The target is an HTH hxlR-type domain-containing protein from Alphaproteobacteria.

Target sequence: MIIQESSETPGISLDPATCPVRHVLDGVSDKWSILVMAALHLSARRFSELRRDIPDLSQKVLTQTLRKLERDGLIERIVTPTAPPRVDYLLRPLGQSLFARFSPLATWAIEHRAEIDAARSMYDARK

Starting nanobody, numbered sequentially along the chain: EVQLVESGGGLVQAGGSLGLSCSASGLTLSLAFTGWYRQAPGKQREFVARIPVDGITEYADTVKGRFTISRDNAKNTVYLQMNSLKPEDTAVYYCSSEPLFGPSYWGQGTLVTVSS

Computed backbone of the complex, before any changes:
Amino acid sequence: MIIQESSETPGISLDPATCPVRHVLDGVSDKWSILVMAALHLSARRFSELRRDIPDLSQKVLTQTLRKLERDGLIERIVTPTAPPRVDYLLRPLGQSLFARFSPLATWAIEHRAEIDAARSMYDARK
Amino acid sequence: EVQLVESGGGLVQAGGSLGLSCSASGLTLSLAFTGWYRQAPGKQREFVARIPVDGITEYADTVKGRFTISRDNAKNTVYLQMNSLKPEDTAVYYCSSEPLFGPSYWGQGTLVTVSS
């Protein structure tokens, strides 16, 4: 039996919720979170503009992604009280910092894509 | 449908300058790694320059200091400014774009000829 300790008592934590890496990565490691942060890194965008920027992202998934990123403090939802209300999303400084960590990984993927594709083709040809 | 259309190619004297552009439709270049490759007759296609999503540009050693890549997100266009051109820069220049989590796309190419 693994015993969970409080944050005020140093010790071994076996609760996944207290693992900083897992806690953060659960919120931001998926394709859609990365794409939304990429779309927002230069300017605020409306929901419809994000749909246009990422056309294979469904409305349901975009809504879920935006709520998750907002909950994590990575984006801000801004409501302007017009008729109908105008809603914009922007990438907060924390989100900008996190997105900057993904860019080198994406560069690595591009540099090694041909090698990875070759390996996949060899694997898929096996019976 | 995704299209990348290069323009600006042509004939230029050695030491001269030329600007290329790559306009995209069906693809948002601010969400992609976009760059230029070139292929001289009888040679393999080689990397020239790339502008990643974060805007931190990369260049082949053979063009560093002479070529500048840039992106205009409002126009959905990537540019290659080529200065101090040499006959060795003669090639077909291809725009290539690799969206995050998507396939690679290629333009049809634009010919650059640098005469002595």

All structures and outcomes described here are computed predictions, not experimental measurements.

Relative to the starting nanobody, would F101V be expected to raise or lower binding? Lower it, most likely, and by a lot. In the binder's CDR3, Phe101 rests against the target's Lys31, Ile34 and Leu35. With valine, no reliable bound arrangement emerges, which suggests that a short, branched side chain cannot cover this largely hydrophobic stretch of helix. The starting design remains the parent sequence.

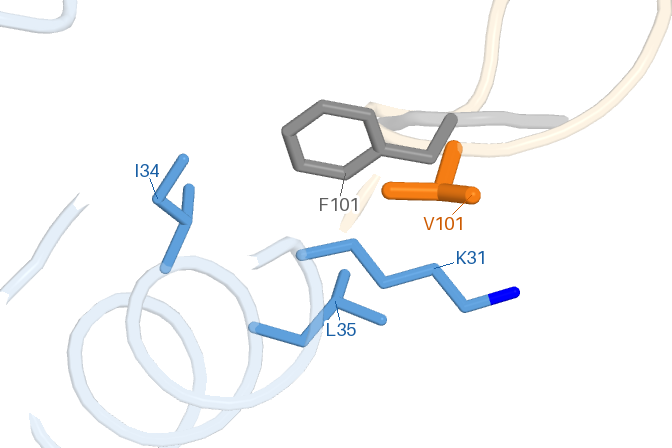
F101V, with the old side chain in gray, the new one in orange and target residues Lys31, Ile34 and Leu35 in blue. Each close-up shows one of several predicted models, with close polar atoms joined by dashes; the text counts only contacts that most of the models share.

Is there any binding benefit from L31R+E58Q? None; the pair is a large predicted liability. The binder's Leu31, in CDR1, sits against target Ala38, Ala39 and Asp53, while its Glu58, in CDR2, lies near the similarly charged target Glu111. The variant cannot be placed with confidence. Arginine may be a poor match for the two alanines, but neither mutation is tested alone.

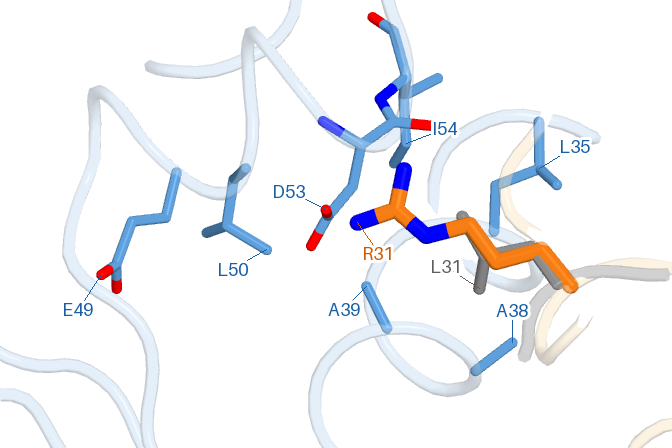
L31R, laid onto the parent's pose, near target Ala38, Ala39 and Asp53.

How would binding shift if the binder took on S104I? It is predicted to strengthen. Ser104 in CDR3 forms a hydrogen bond with target Arg113, whereas isoleucine only grazes that residue. The hydrogen bond appears dispensable, though the contacts do not explain the gain. S104I joins the parent sequence.

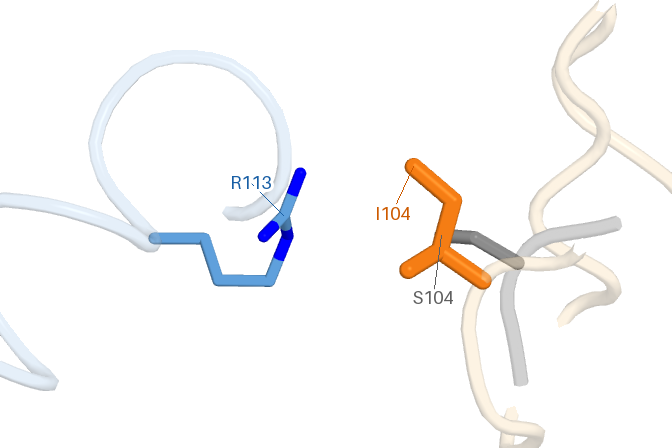
S104I beside target Arg113.

Is the F33L variant worse at binding than the parent sequence? Yes, far worse in the prediction. Phe33 in CDR1 spans target Ala106, Thr107 and Ile110, and leucine reaches only Ile110. A new backbone hydrogen bond from binder Gly102 to target Arg113 does not make up the difference. The broad ring probably covers this helix face better, and Phe33 stays.

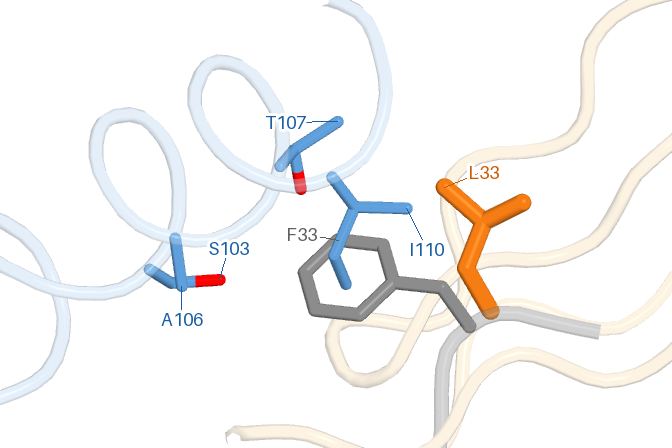
F33L with target Ala106, Thr107 and Ile110.

Does F33L+V53I enhance binding to the target? No, it reduces predicted binding. Leu33 again keeps only target Ile110, while binder position 53, in CDR2, touches target Phe99 as either valine or isoleucine. The drop is smaller than with F33L alone, so V53I may soften it, although the contacts do not show how. Neither mutation is kept.

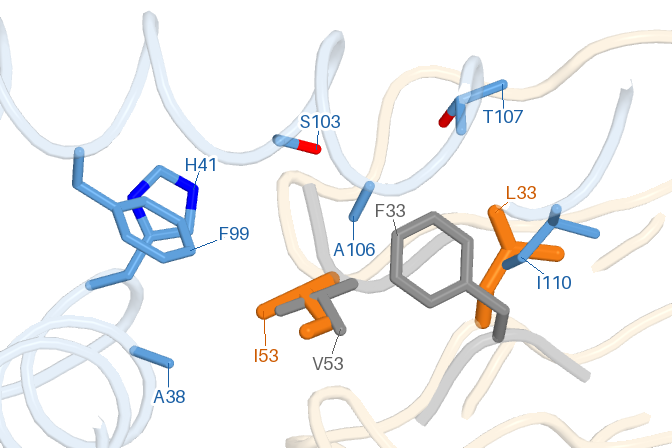
F33L+V53I with target Phe99, Ala106, Thr107 and Ile110.

Would D54N be expected to raise or lower binding relative to the parent sequence? Lower it, most likely. Asp54 in CDR2 both hydrogen-bonds to target Ser103 and nestles against it. Asparagine keeps the bond but loses the close fit, and it also removes a negative charge. Either difference could matter, even between side chains so alike in size.

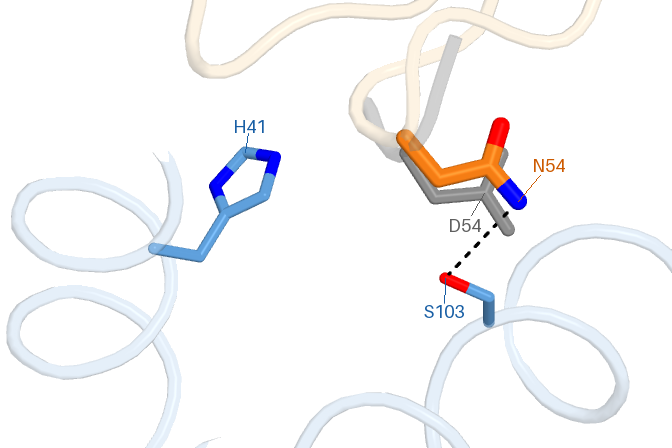
D54N near target His41 and Ser103.

Does S30Y bring any binding benefit? Yes, a predicted benefit. Ser30 in CDR1 makes no lasting contact with the target. Tyrosine reaches target Ala39, Leu42, Arg45 and Asp53, forming hydrogen bonds with the last two, and binder Thr28 now meets target Asp53 as well. A ring tipped with a hydroxyl seems well suited to this mix of nonpolar and charged residues. S30Y is carried forward alongside S104I.

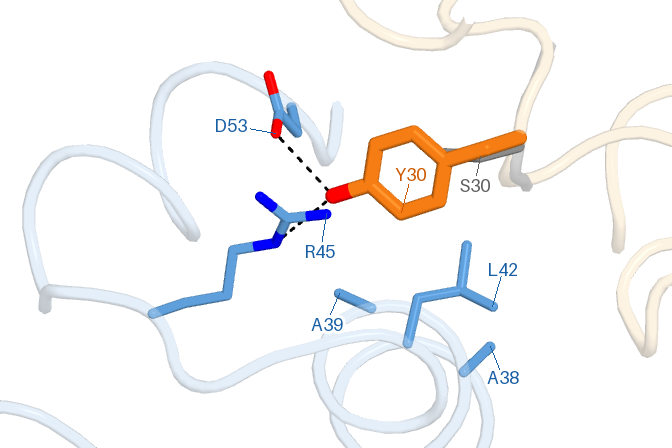
S30Y among target Ala39, Leu42, Arg45 and Asp53.

How would binding shift with I104F? It would probably not shift, according to the model. In the current parent sequence, Ile104 has no persistent contact with the target, and phenylalanine finds none either. That may be why this CDR3 position accepts either hydrophobic side chain. Ile104 is retained.

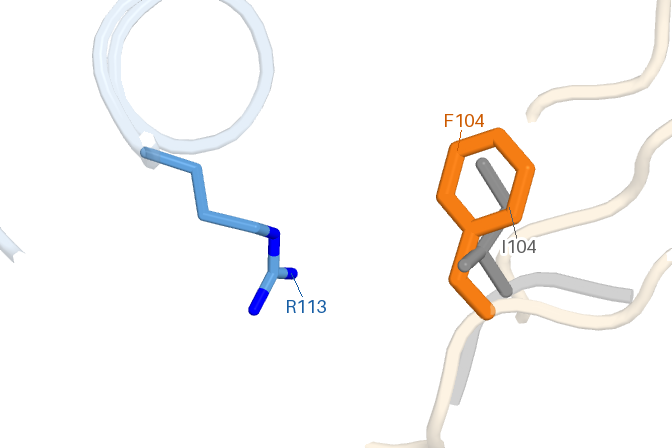
I104F with target Arg113.

Is the F33L+E98L variant worse at binding than the parent sequence? Yes, it is predicted to be worse. Leu33 holds none of the ring's contacts with target Ala106, Thr107 and Ile110. In CDR3, Leu98 still touches target Ile110 but cannot form the salt bridge that Glu98 makes with target Arg113. The result fits the earlier F33L variants, leaving the effect of E98L itself unclear.

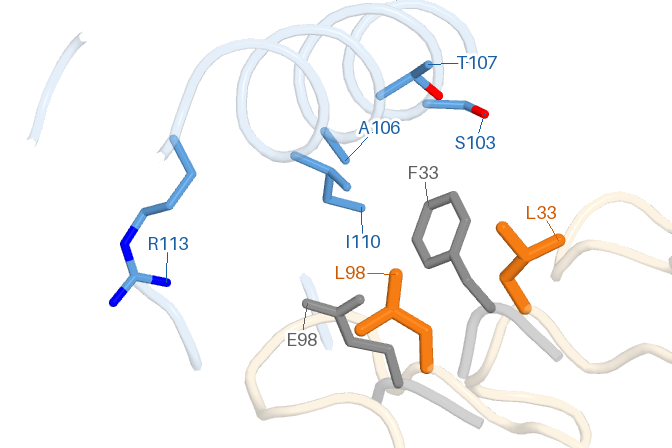
F33L+E98L with target Ala106, Thr107, Ile110 and Arg113.

Does Y30E enhance binding? No, it sharply reduces predicted binding. The binder's Tyr30 lies across target Ala39, Leu42, Arg45 and Asp53, and with glutamate the model finds no convincing complex. Although glutamate could in principle pair with Arg45, it lacks the ring's packing surface and may be repelled by the target's Asp53.

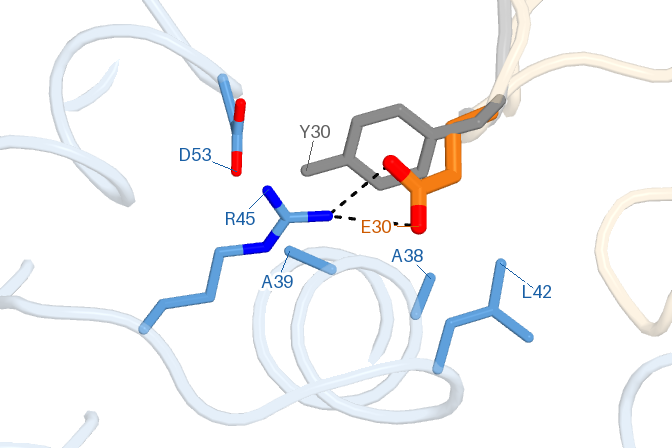
Y30E with target Ala39, Leu42, Arg45 and Asp53.

Relative to the parent sequence, would E98N+L100T be expected to raise or lower binding? Most likely lower it, and steeply. In CDR3, Glu98 touches target Ile110 and pairs with Arg113, while Leu100 leans on target Leu35. The variant has no dependable pose. It gives up a charge and some hydrophobic bulk together, so the loss cannot be assigned to either mutation.

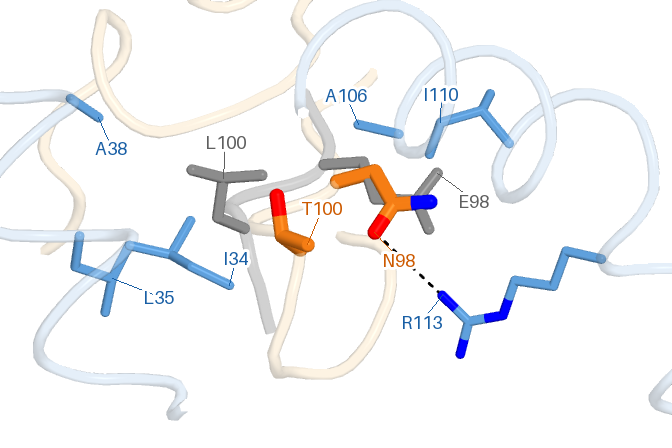
E98N+L100T near target Leu35, Ile110 and Arg113.

Is there any binding benefit from D54F? No benefit and no harm are predicted. Where binder Asp54 contacts only target Ser103, phenylalanine lies against target His41, Phe99, Ala100 and Ser103 and makes a backbone hydrogen bond with the serine. Meanwhile, binder Phe33 loses touch with target Thr107, so gains and losses may cancel. Taken with D54N, this hints that close packing here matters more than charge. The parent sequence keeps Asp54.

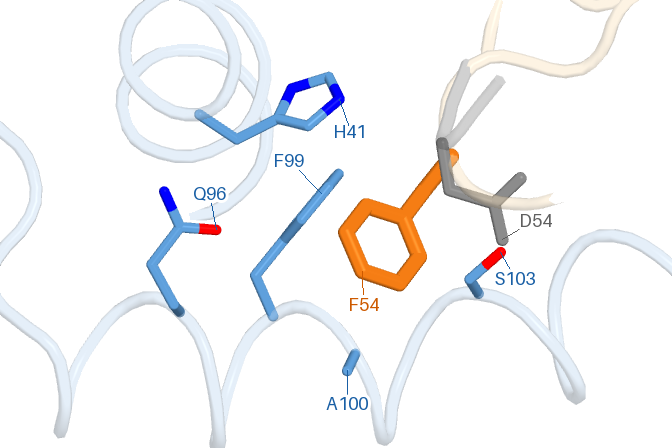
D54F among target His41, Phe99, Ala100 and Ser103.

How would binding shift if the binder took on D54N+E98K? It is expected to weaken greatly. In the parent sequence, Asp54 bonds to target Ser103 and Glu98 pairs with target Arg113; the variant cannot be positioned reliably. D54N was already unfavorable on an earlier parent, and lysine may add to the cost by putting a positive charge beside the arginine.

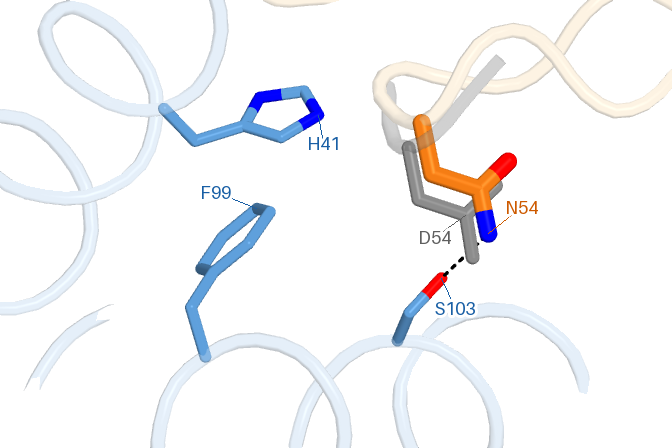
D54N with target His41, Phe99 and Ser103.

Is the T28R+E58D variant worse at binding than the parent sequence? No, it is predicted to be better. Thr28 in CDR1 touches target Asp53 and hydrogen-bonds to its backbone. Arginine keeps the contact and trades that bond for a salt bridge, a plausible source of the gain. Binder Asp58 stays near the negative target Glu111, as Glu58 did, and binder Tyr30 loses its contact with target Leu42. This variant alone cannot separate the mutations, and both enter the parent sequence.

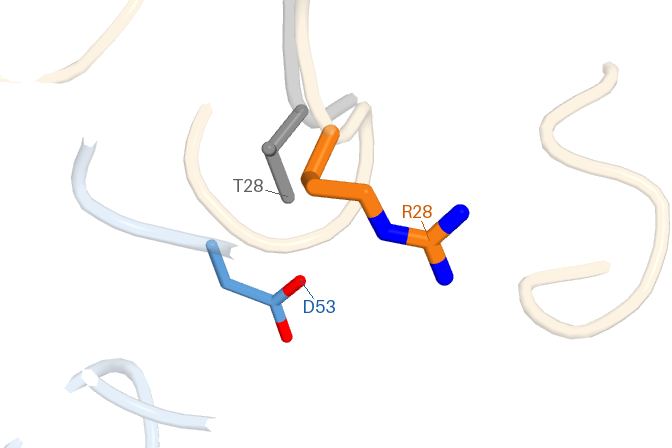
T28R beside target Asp53.

Does D58E enhance binding? No, predicted binding is essentially unaltered. Either acid at this CDR2 position sits close to the like charge of target Glu111. Because this variant undoes E58D while keeping Arg28, it points to T28R as the source of the preceding gain. Asp58 stays in the parent sequence.

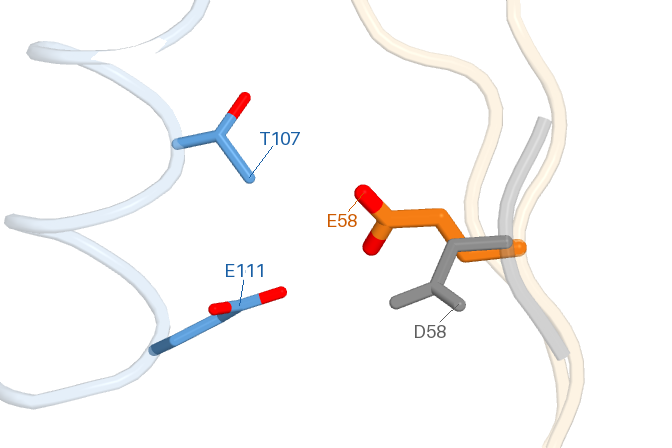
D58E near target Thr107 and Glu111.

Would F101N be expected to raise or lower binding? Lower it considerably, most likely. Of the target residues that binder Phe101 covers, asparagine keeps Leu35 and loses Lys31 and Ile34. A new contact between binder Leu100 and target Phe102 does not compensate. Since both a small nonpolar and a small polar replacement fare badly, this patch seems to need the ring's large hydrophobic surface.

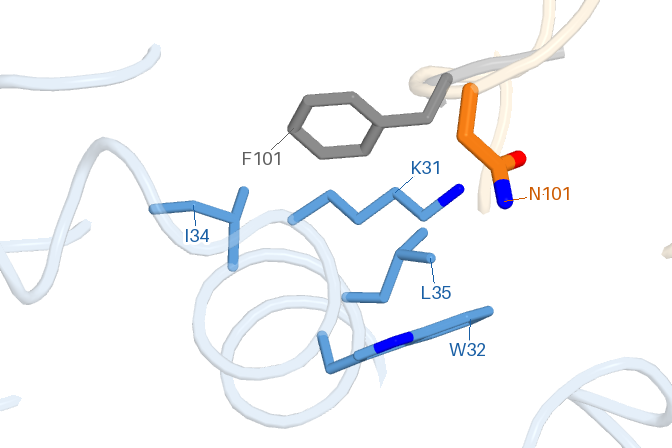
F101N with target Lys31, Ile34 and Leu35.

Does L31T offer any binding benefit? None; it is a serious liability in the model. The binder's Leu31 fits against target Ala38, Ala39 and Asp53, and with threonine no trustworthy complex appears. Threonine is shorter and more polar, so it probably fills the space over the alanines poorly. A need for a nonpolar side chain here would also fit L31R+E58Q.

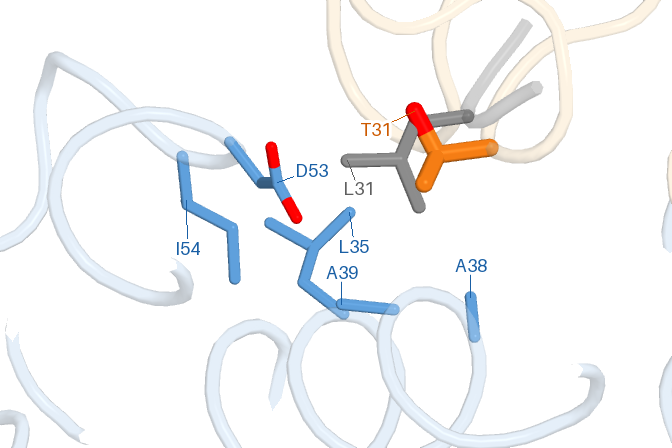
L31T near target Ala38, Ala39 and Asp53.

How would binding shift with Y30S? It is predicted to weaken a great deal. Binder Tyr30 touches target Ala39, Arg45 and Asp53 and hydrogen-bonds to the charged pair, while serine holds on to none of them. This reversal supports the idea that tyrosine's reach produced the earlier gain, and Tyr30 stays.

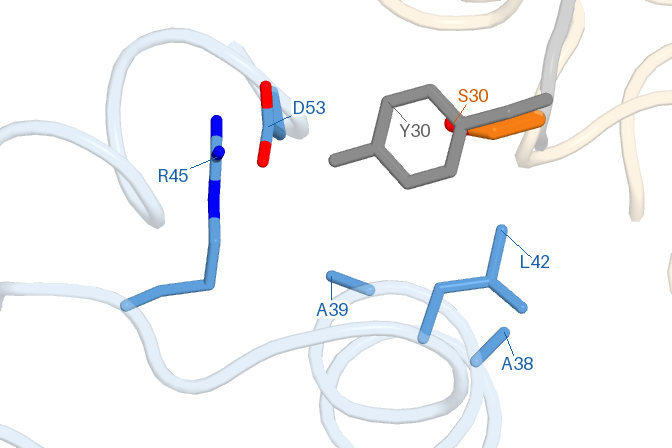
Y30S with target Ala39, Arg45 and Asp53.

The best design overall carries T28R+S30Y+E58D+S104I. It is predicted to bind far better than the starting nanobody, with moderate confidence in the modelled interface.

Final sequence: EVQLVESGGGLVQAGGSLGLSCSASGLRLYLAFTGWYRQAPGKQREFVARIPVDGITDYADTVKGRFTISRDNAKNTVYLQMNSLKPEDTAVYYCSSEPLFGPIYWGQGTLVTVSS

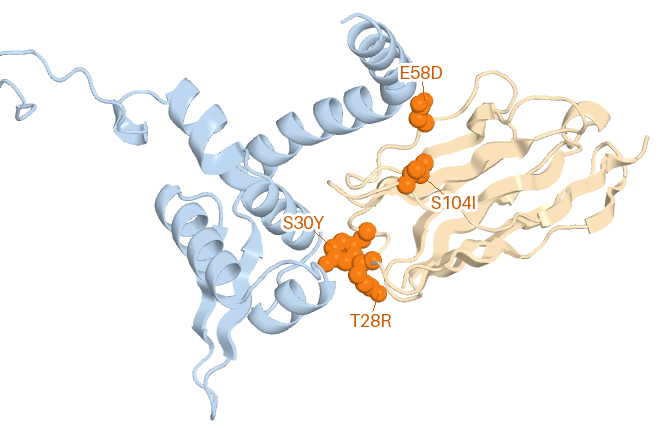
The whole final complex, with the target in pale blue, the binder in pale orange and the side chains that differ from the start as orange spheres.

Against this target, the predictions favor a binder that lays large side chains on the helices: Phe101 on target Lys31, Ile34 and Leu35, Phe33 on target Ala106, Thr107 and Ile110, and Leu31 over target Ala38 and Ala39. They also reward a CDR1 that reaches the nearby charged residues, with Tyr30 hydrogen-bonding to target Arg45 and Asp53, and Arg28 forming a salt bridge with that same aspartate.

The modelled interface also pairs binder Glu98 with target Arg113 and sets binder Leu100 and Val53 against target Leu35 and Phe99, respectively, though these positions change only in combination with others. Binder Arg50, never mutated, pairs with target Glu111. There is more freedom at binder position 54, which accepts aspartate or phenylalanine, at 58, which accepts either acid, and at 104, where isoleucine outperforms serine and phenylalanine does about as well as isoleucine. The predictions argue against shrinking the aromatic residues at 30, 33 and 101, making 31 polar, placing asparagine at 54 and, less certainly, removing or reversing the negative charge at 98.